# Substitutions in a minibinder against DNA polymerase III subunit chi

The binder covers a surface of DNA polymerase III subunit chi that runs from the end of a helix into the adjoining loops, where aromatic and proline side chains lie among polar and acidic ones.

Target sequence: MSAKADPPVFYDLDGAPLDLGLGRLLEAALAEGRRVCVRLGQEERVAVLDQGLWTYRNDSFLPHGCEGDPAEHPVWLTAAAGNPNAADLLVLVDDAPLDGREGFAGTAYLFDRRDPAMRDIARDRFAAFRDEGSRPVYLRFGPQGWPRSE

Starting 92-residue minibinder: MKRKYKVFKFDEKDFSENLLEVLEELEEQFEEFYEEFKDEFDEDGRERAENLGAKFQVAKDIYENNPKLKKYLKLKIKKLVKHFQELVDALQ

Binder helices 3 and 4 face this surface, which includes target Asp50, Trp54 and the loop from Arg57 to His64. All structures and effects described here are computed, and none is confirmed by experiment. Each step is compared with the reference, the best design so far. Residues belong to the binder unless assigned to the target.

## p.Leu69Arg/p.Leu80Ala

Loop residue Leu69 rests against target Phe61, and Leu80 in helix 4 against target Trp54. The variant's predicted affinity sinks below that of the reference. Both new residues keep these partners, but a charged arginine and a small alanine may cover the rings less well. Their effects cannot be separated.

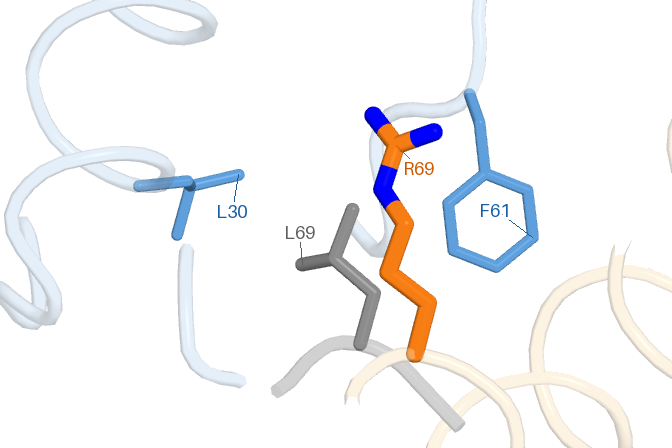
The p.Leu69Arg site, with the old side chain gray, the new one orange, and target Leu30 and Phe61 blue. These views use one predicted model apiece and draw its polar contacts as dashes; the text goes by what most predictions agree on, which may be fewer bonds.

## p.Leu75Tyr/p.Leu80Glu

In helix 4, Leu75 touches target Glu72 and His73, while Leu80 meets target Trp54. The pair is predicted to compromise affinity severely. The binder cannot be placed reliably, so its new contacts are unknown. A carboxylate beside the indole or crowding by tyrosine could be responsible.

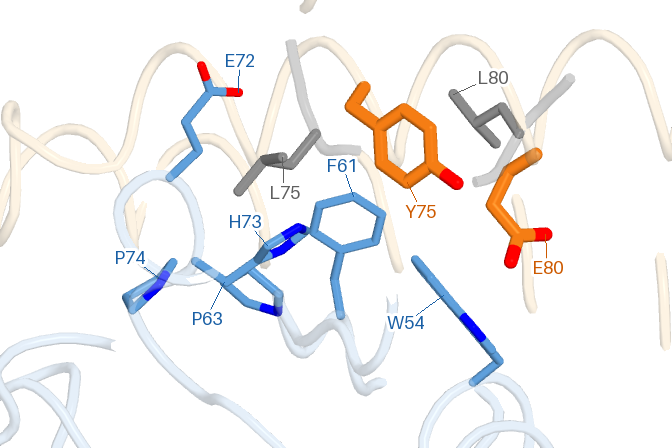
The p.Leu75Tyr/p.Leu80Glu sites with target Trp54, Phe61, Pro63, Glu72, His73 and Pro74.

## p.His83Asn

His83 in helix 4 lies against target Trp54. The computed consequence for complex formation is a loss. Asn83 keeps that contact and adds a hydrogen bond to the same residue, so the contacts do not explain the decline.

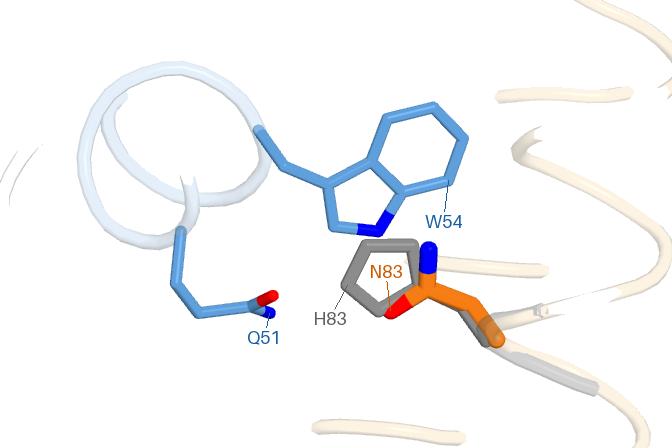
The p.His83Asn site with target Gln51 and Trp54.

## p.Val58Ile

Val58 in helix 3 contacts target Asp59 and Phe61. The variant is expected to bind about as well as the reference. Ile58 retains only target Asp59, while Leu75 picks up target Pro63, possibly an even trade.

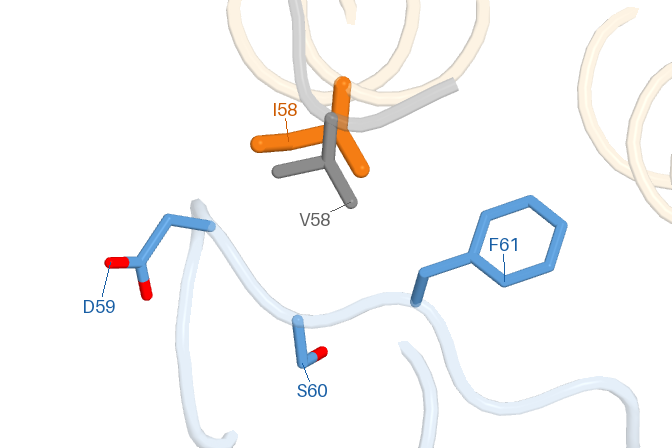
The p.Val58Ile site with target Asp59, Ser60 and Phe61.

## p.Gln92Asp

The C-terminal Gln92 has no lasting contact with the target. There is reason to expect that the substitution makes binding neither stronger nor weaker. Asp92 also stays off the interface, and the starting design remains the reference.

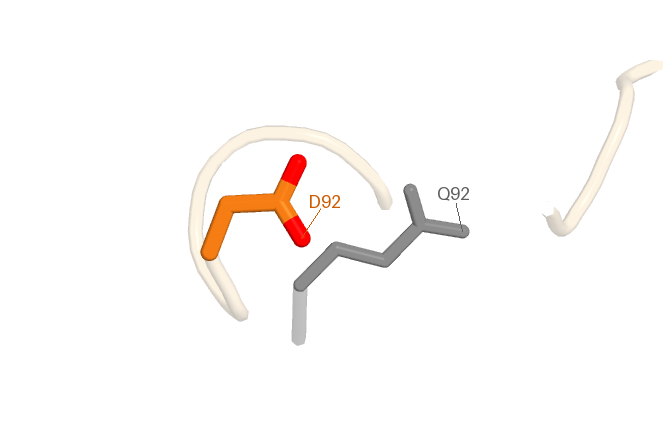
The p.Gln92Asp site, with no target residue near enough to draw.

## p.Lys76Met

Lys76 in helix 4 lies against target Trp54 and Phe61. The variant's predicted affinity rises above that of the reference. Met76 contacts target Phe61 and Pro63, and its flexible, uncharged chain plausibly avoids the cost of burying a charge there.

Nearby, Leu52 gains target Trp54 and Val58 gains target Ser60. Lys55 reaches target Phe61 but gives up target Asn58 and a hydrogen bond to the target Ser60 side chain. The substitution is carried forward.

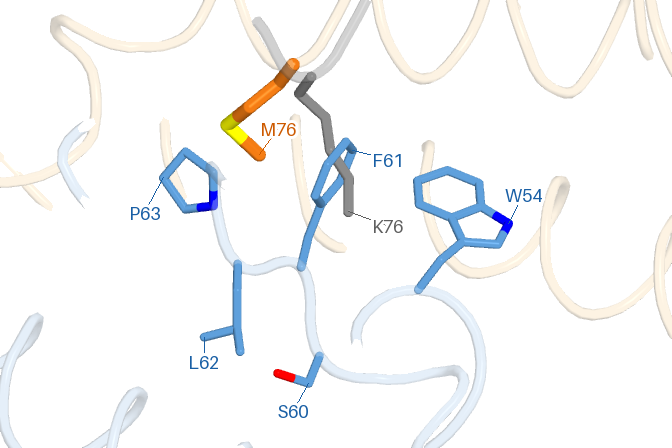
The p.Lys76Met site with target Trp54, Phe61 and Pro63.

## p.Glu12Gln

Glu12 in helix 1 makes no persistent target contact. The substitution is predicted to spare affinity and is not retained. Gln12 likewise has no partner. A salt bridge between Lys78 and target Glu72 disappears, which suggests that it contributes little.

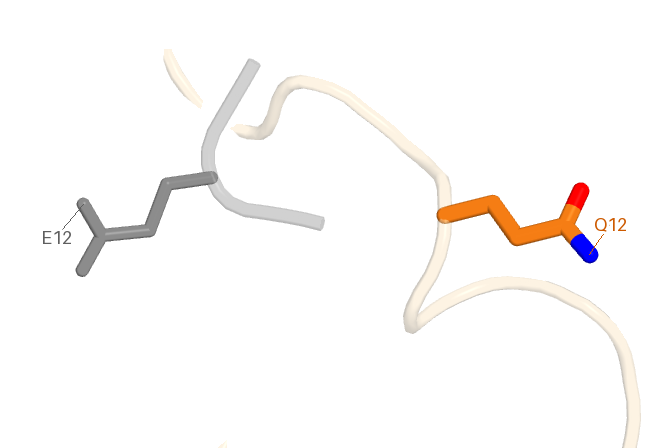
The p.Glu12Gln site, with the old binder laid onto the new pose and no target residue in range.

## p.Ile62Gly/p.Leu75Phe

Ile62 in helix 3 grazes target Phe61, and Leu75 contacts target Pro63 and His73. For complex formation, the modelled result is a large loss. Phe75 adds target His64, but Gly62 leaves the interface, Lys79 loses target His64, and Leu69 loses target Leu30. Glycine may destabilize the helix, or the new ring may displace Lys79.

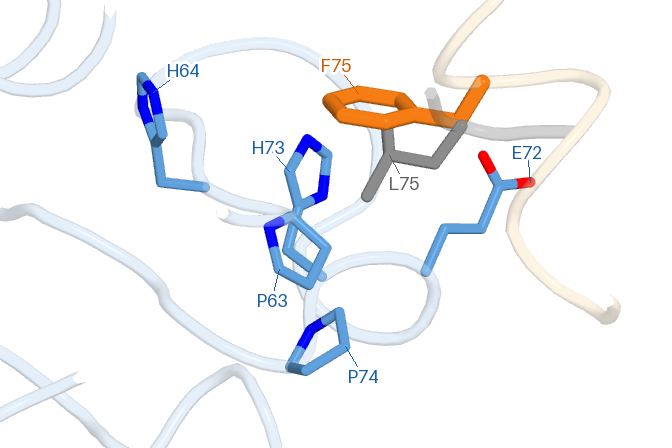
The p.Leu75Phe site with target Pro63, His64 and His73.

## p.Leu52Glu

Leu52 in helix 3 leans on target Trp54. The variant is predicted to bind less avidly than the reference. Glu52 hydrogen-bonds to that tryptophan, and neighbouring contacts rearrange. The bond probably fails to repay the lost nonpolar contact and the cost of stripping water from a carboxylate.

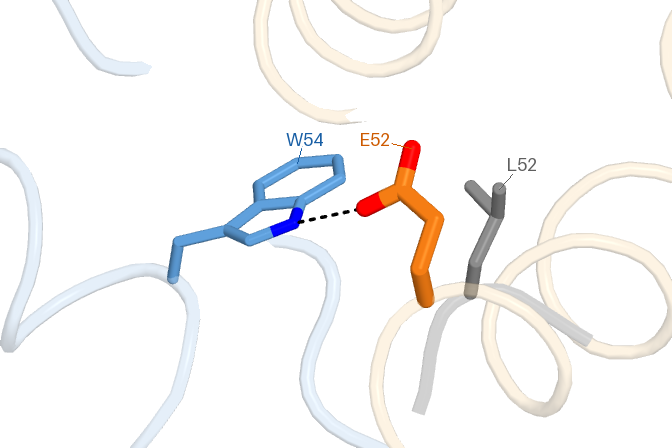
The p.Leu52Glu site with target Trp54.

## p.Ala59Arg/p.Met76Ile

Ala59 in helix 3 touches target Phe61, and Met76 spans target Phe61 and Pro63. There is reason to expect much weaker binding. Arg59 finds no stable partner, Ile76 keeps only target Phe61, and Asn51 loses its hydrogen bond to the target Trp54 backbone. Arginine may be too large for the site, or β-branched isoleucine may fit poorly.

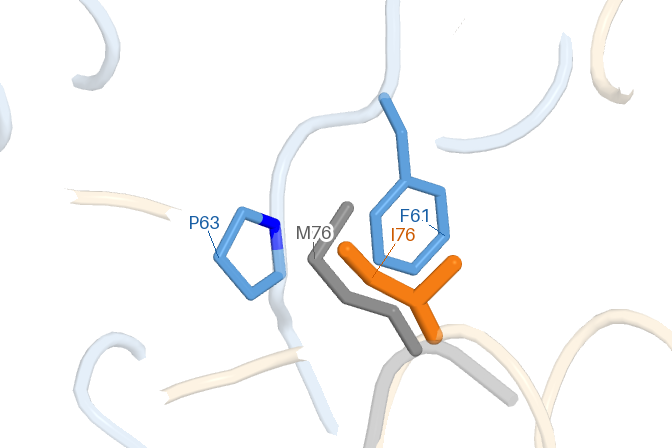
The p.Met76Ile site with target Phe61 and Pro63.

## p.Ala54Leu/p.Lys79Gly

Ala54 in helix 3 contacts target Asn58. Lys79 in helix 4 forms a salt bridge with target Asp50 and lies along target Trp54, Phe61 and His64. The variant's computed affinity falls below that of the reference. Leu54 keeps its partner, whereas Gly79 only brushes target Trp54, and Asn51 and His83 lose hydrogen bonds to that residue. Removal of the lysine is the likelier cause, though it is not isolated.

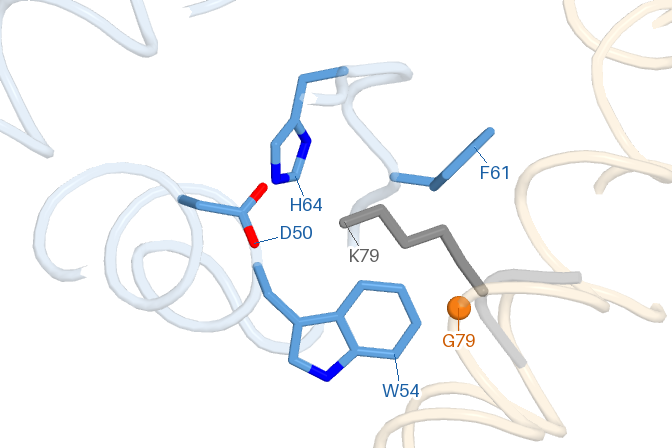
The p.Lys79Gly site with target Asp50, Trp54, Phe61 and His64.

## p.Lys55Arg/p.Lys79Val

Lys55 in helix 3 hydrogen-bonds to the backbone of target Trp54, Arg57 and Ser60, while Lys79 pairs with target Asp50. Together the substitutions are predicted to compromise affinity greatly. Arg55 keeps those bonds and adds the backbone of target Asn58. Val79 still touches target Trp54 and Phe61 but loses the salt bridge and target His64, which may account for part of the drop.

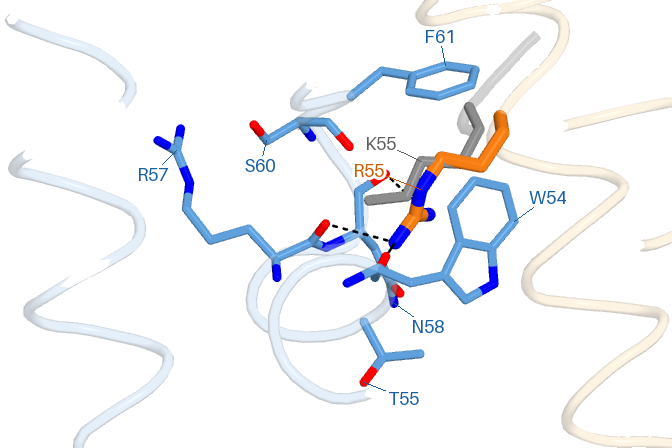
The p.Lys55Arg site in the paired variant, with target Trp54, Arg57, Asn58, Ser60 and Phe61.

## p.Lys55Arg

This step changes only Lys55, which touches target Trp54 and Phe61 besides bonding to the backbone. The expected consequence for complex formation is a loss. Here Arg55 touches target Asn58 but loses target Phe61 and the bond to target Ser60. The loop may accommodate a compact ammonium group better than a broad guanidinium. The decline is milder than with the pair, implying that p.Lys79Val carries its own cost.

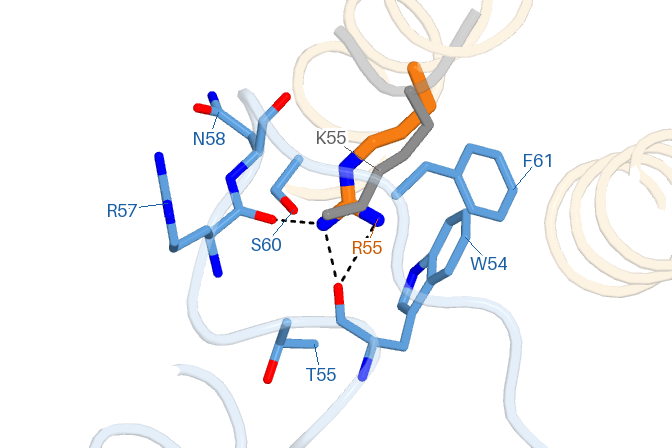
The p.Lys55Arg site with target Trp54, Arg57, Asn58, Ser60 and Phe61.

## p.Val58Arg/p.His83Tyr

Val58 sits against target Asp59, Ser60 and Phe61, and His83 hydrogen-bonds to target Trp54. The variant is predicted to bind about as avidly as the reference and is not kept. Arg58 bonds to the target Asp59 backbone, while Tyr83 touches target Gln51 and Trp54 without a hydrogen bond. Gains and losses may cancel.

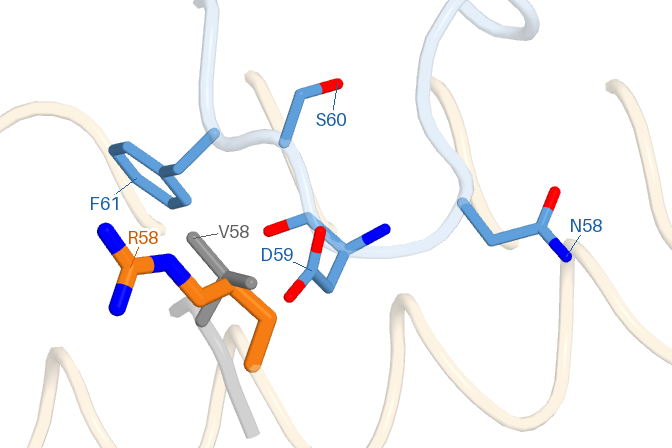
The p.Val58Arg site with target Asn58, Asp59, Ser60 and Phe61.

## p.Ala54Lys/p.Met76Leu

Ala54 adjoins target Asn58, and Met76 meets target Phe61 and Pro63. Binding is expected to be neither stronger nor weaker, so the reference stands. Lys54 keeps the same partner, and Leu76 contacts target Trp54 and Phe61. Leucine appears to be a workable nonpolar alternative, at least in this pairing.

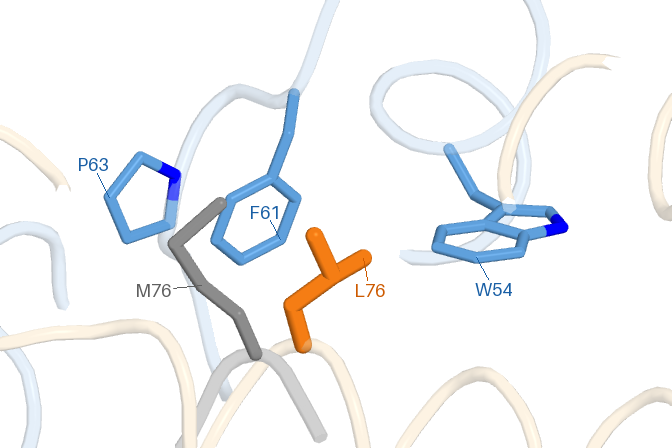
The p.Met76Leu site with target Trp54, Phe61 and Pro63.

## p.Asp11Thr/p.His83Asn

Loop residue Asp11 has no regular target partner, while His83 touches and hydrogen-bonds to target Trp54. The variant's modelled affinity rises above that of the reference, and both substitutions are carried forward. Thr11 stays off the interface. Asn83 hydrogen-bonds to target Gln51 while resting on target Trp54, which Met76 now also reaches.

Because p.His83Asn alone is predicted to weaken the starting design, any benefit from it may depend on Met76 or Thr11. An indirect effect of Thr11 itself is also possible.

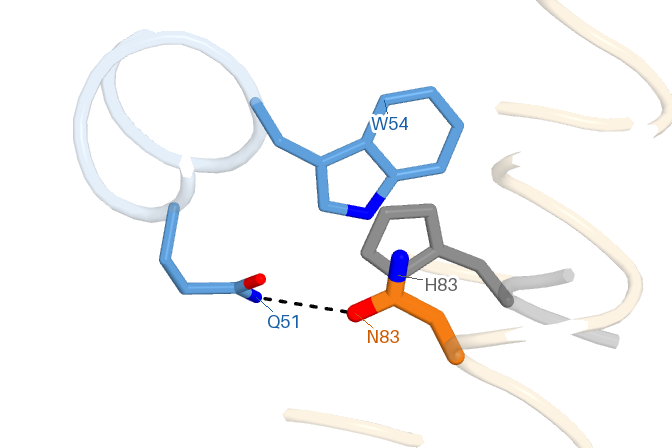
The p.His83Asn site in the paired variant, with target Gln51 and Trp54.

## p.Lys79Gln/p.Leu80Ile

Lys79 bridges to target Asp50 and contacts target Trp54 and His64, and Leu80 touches the same tryptophan. The pair is predicted to compromise affinity. Both new residues contact only target Trp54. Lys82 takes up a salt bridge with target Asp50, apparently without compensating, although Ile80 may share in the loss.

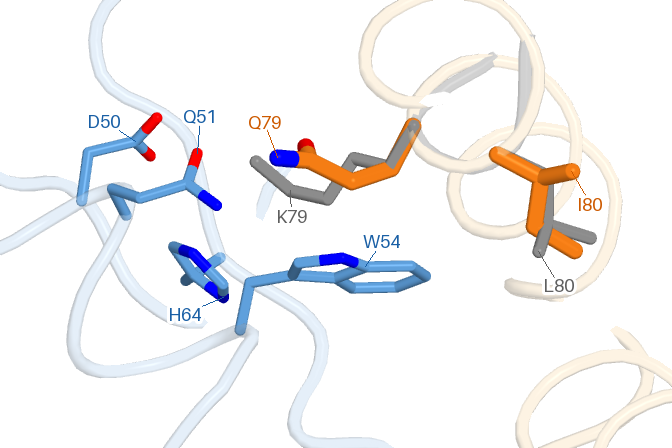
The p.Lys79Gln/p.Leu80Ile sites with target Asp50, Gln51, Trp54 and His64.

## p.Asp11Thr/p.Lys76Met/p.His83Asn

The best design overall carries these substitutions. It is predicted to bind far better than the starting design, and its interface is modelled with confidence.

Final sequence: MKRKYKVFKFTEKDFSENLLEVLEELEEQFEEFYEEFKDEFDEDGRERAENLGAKFQVAKDIYENNPKLKKYLKLMIKKLVKNFQELVDALQ

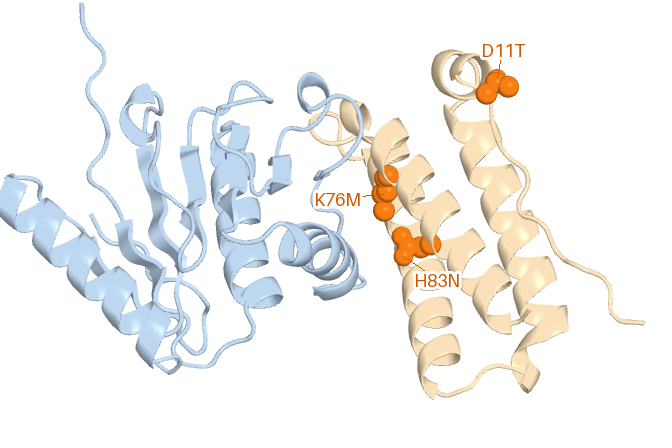
The whole final complex, with the target pale blue, the binder pale orange and the side chains that differ from the start as orange spheres.

The predictions favor nonpolar coverage of target Trp54 and Phe61 by helices 3 and 4. The clearest case is methionine in place of lysine at binder position 76, with leucine apparently tolerated. They also favor retaining Leu52 and, on the evidence of paired substitutions only, Ala59, Ile62, Leu69, Leu75 and Leu80.

Around this core, the preferred polar anchors are Lys55, bonded to the target backbone, and Lys79, paired with target Asp50. Asn83 is favored only alongside Met76 and Thr11, while positions 12, 58 and 92 appear tolerant. The predictions disfavor acidic residues against target Trp54, arginine at position 55 and variants lacking Lys79. Less certainly, they disfavor glycine in the interface helices and aromatic bulk at position 75.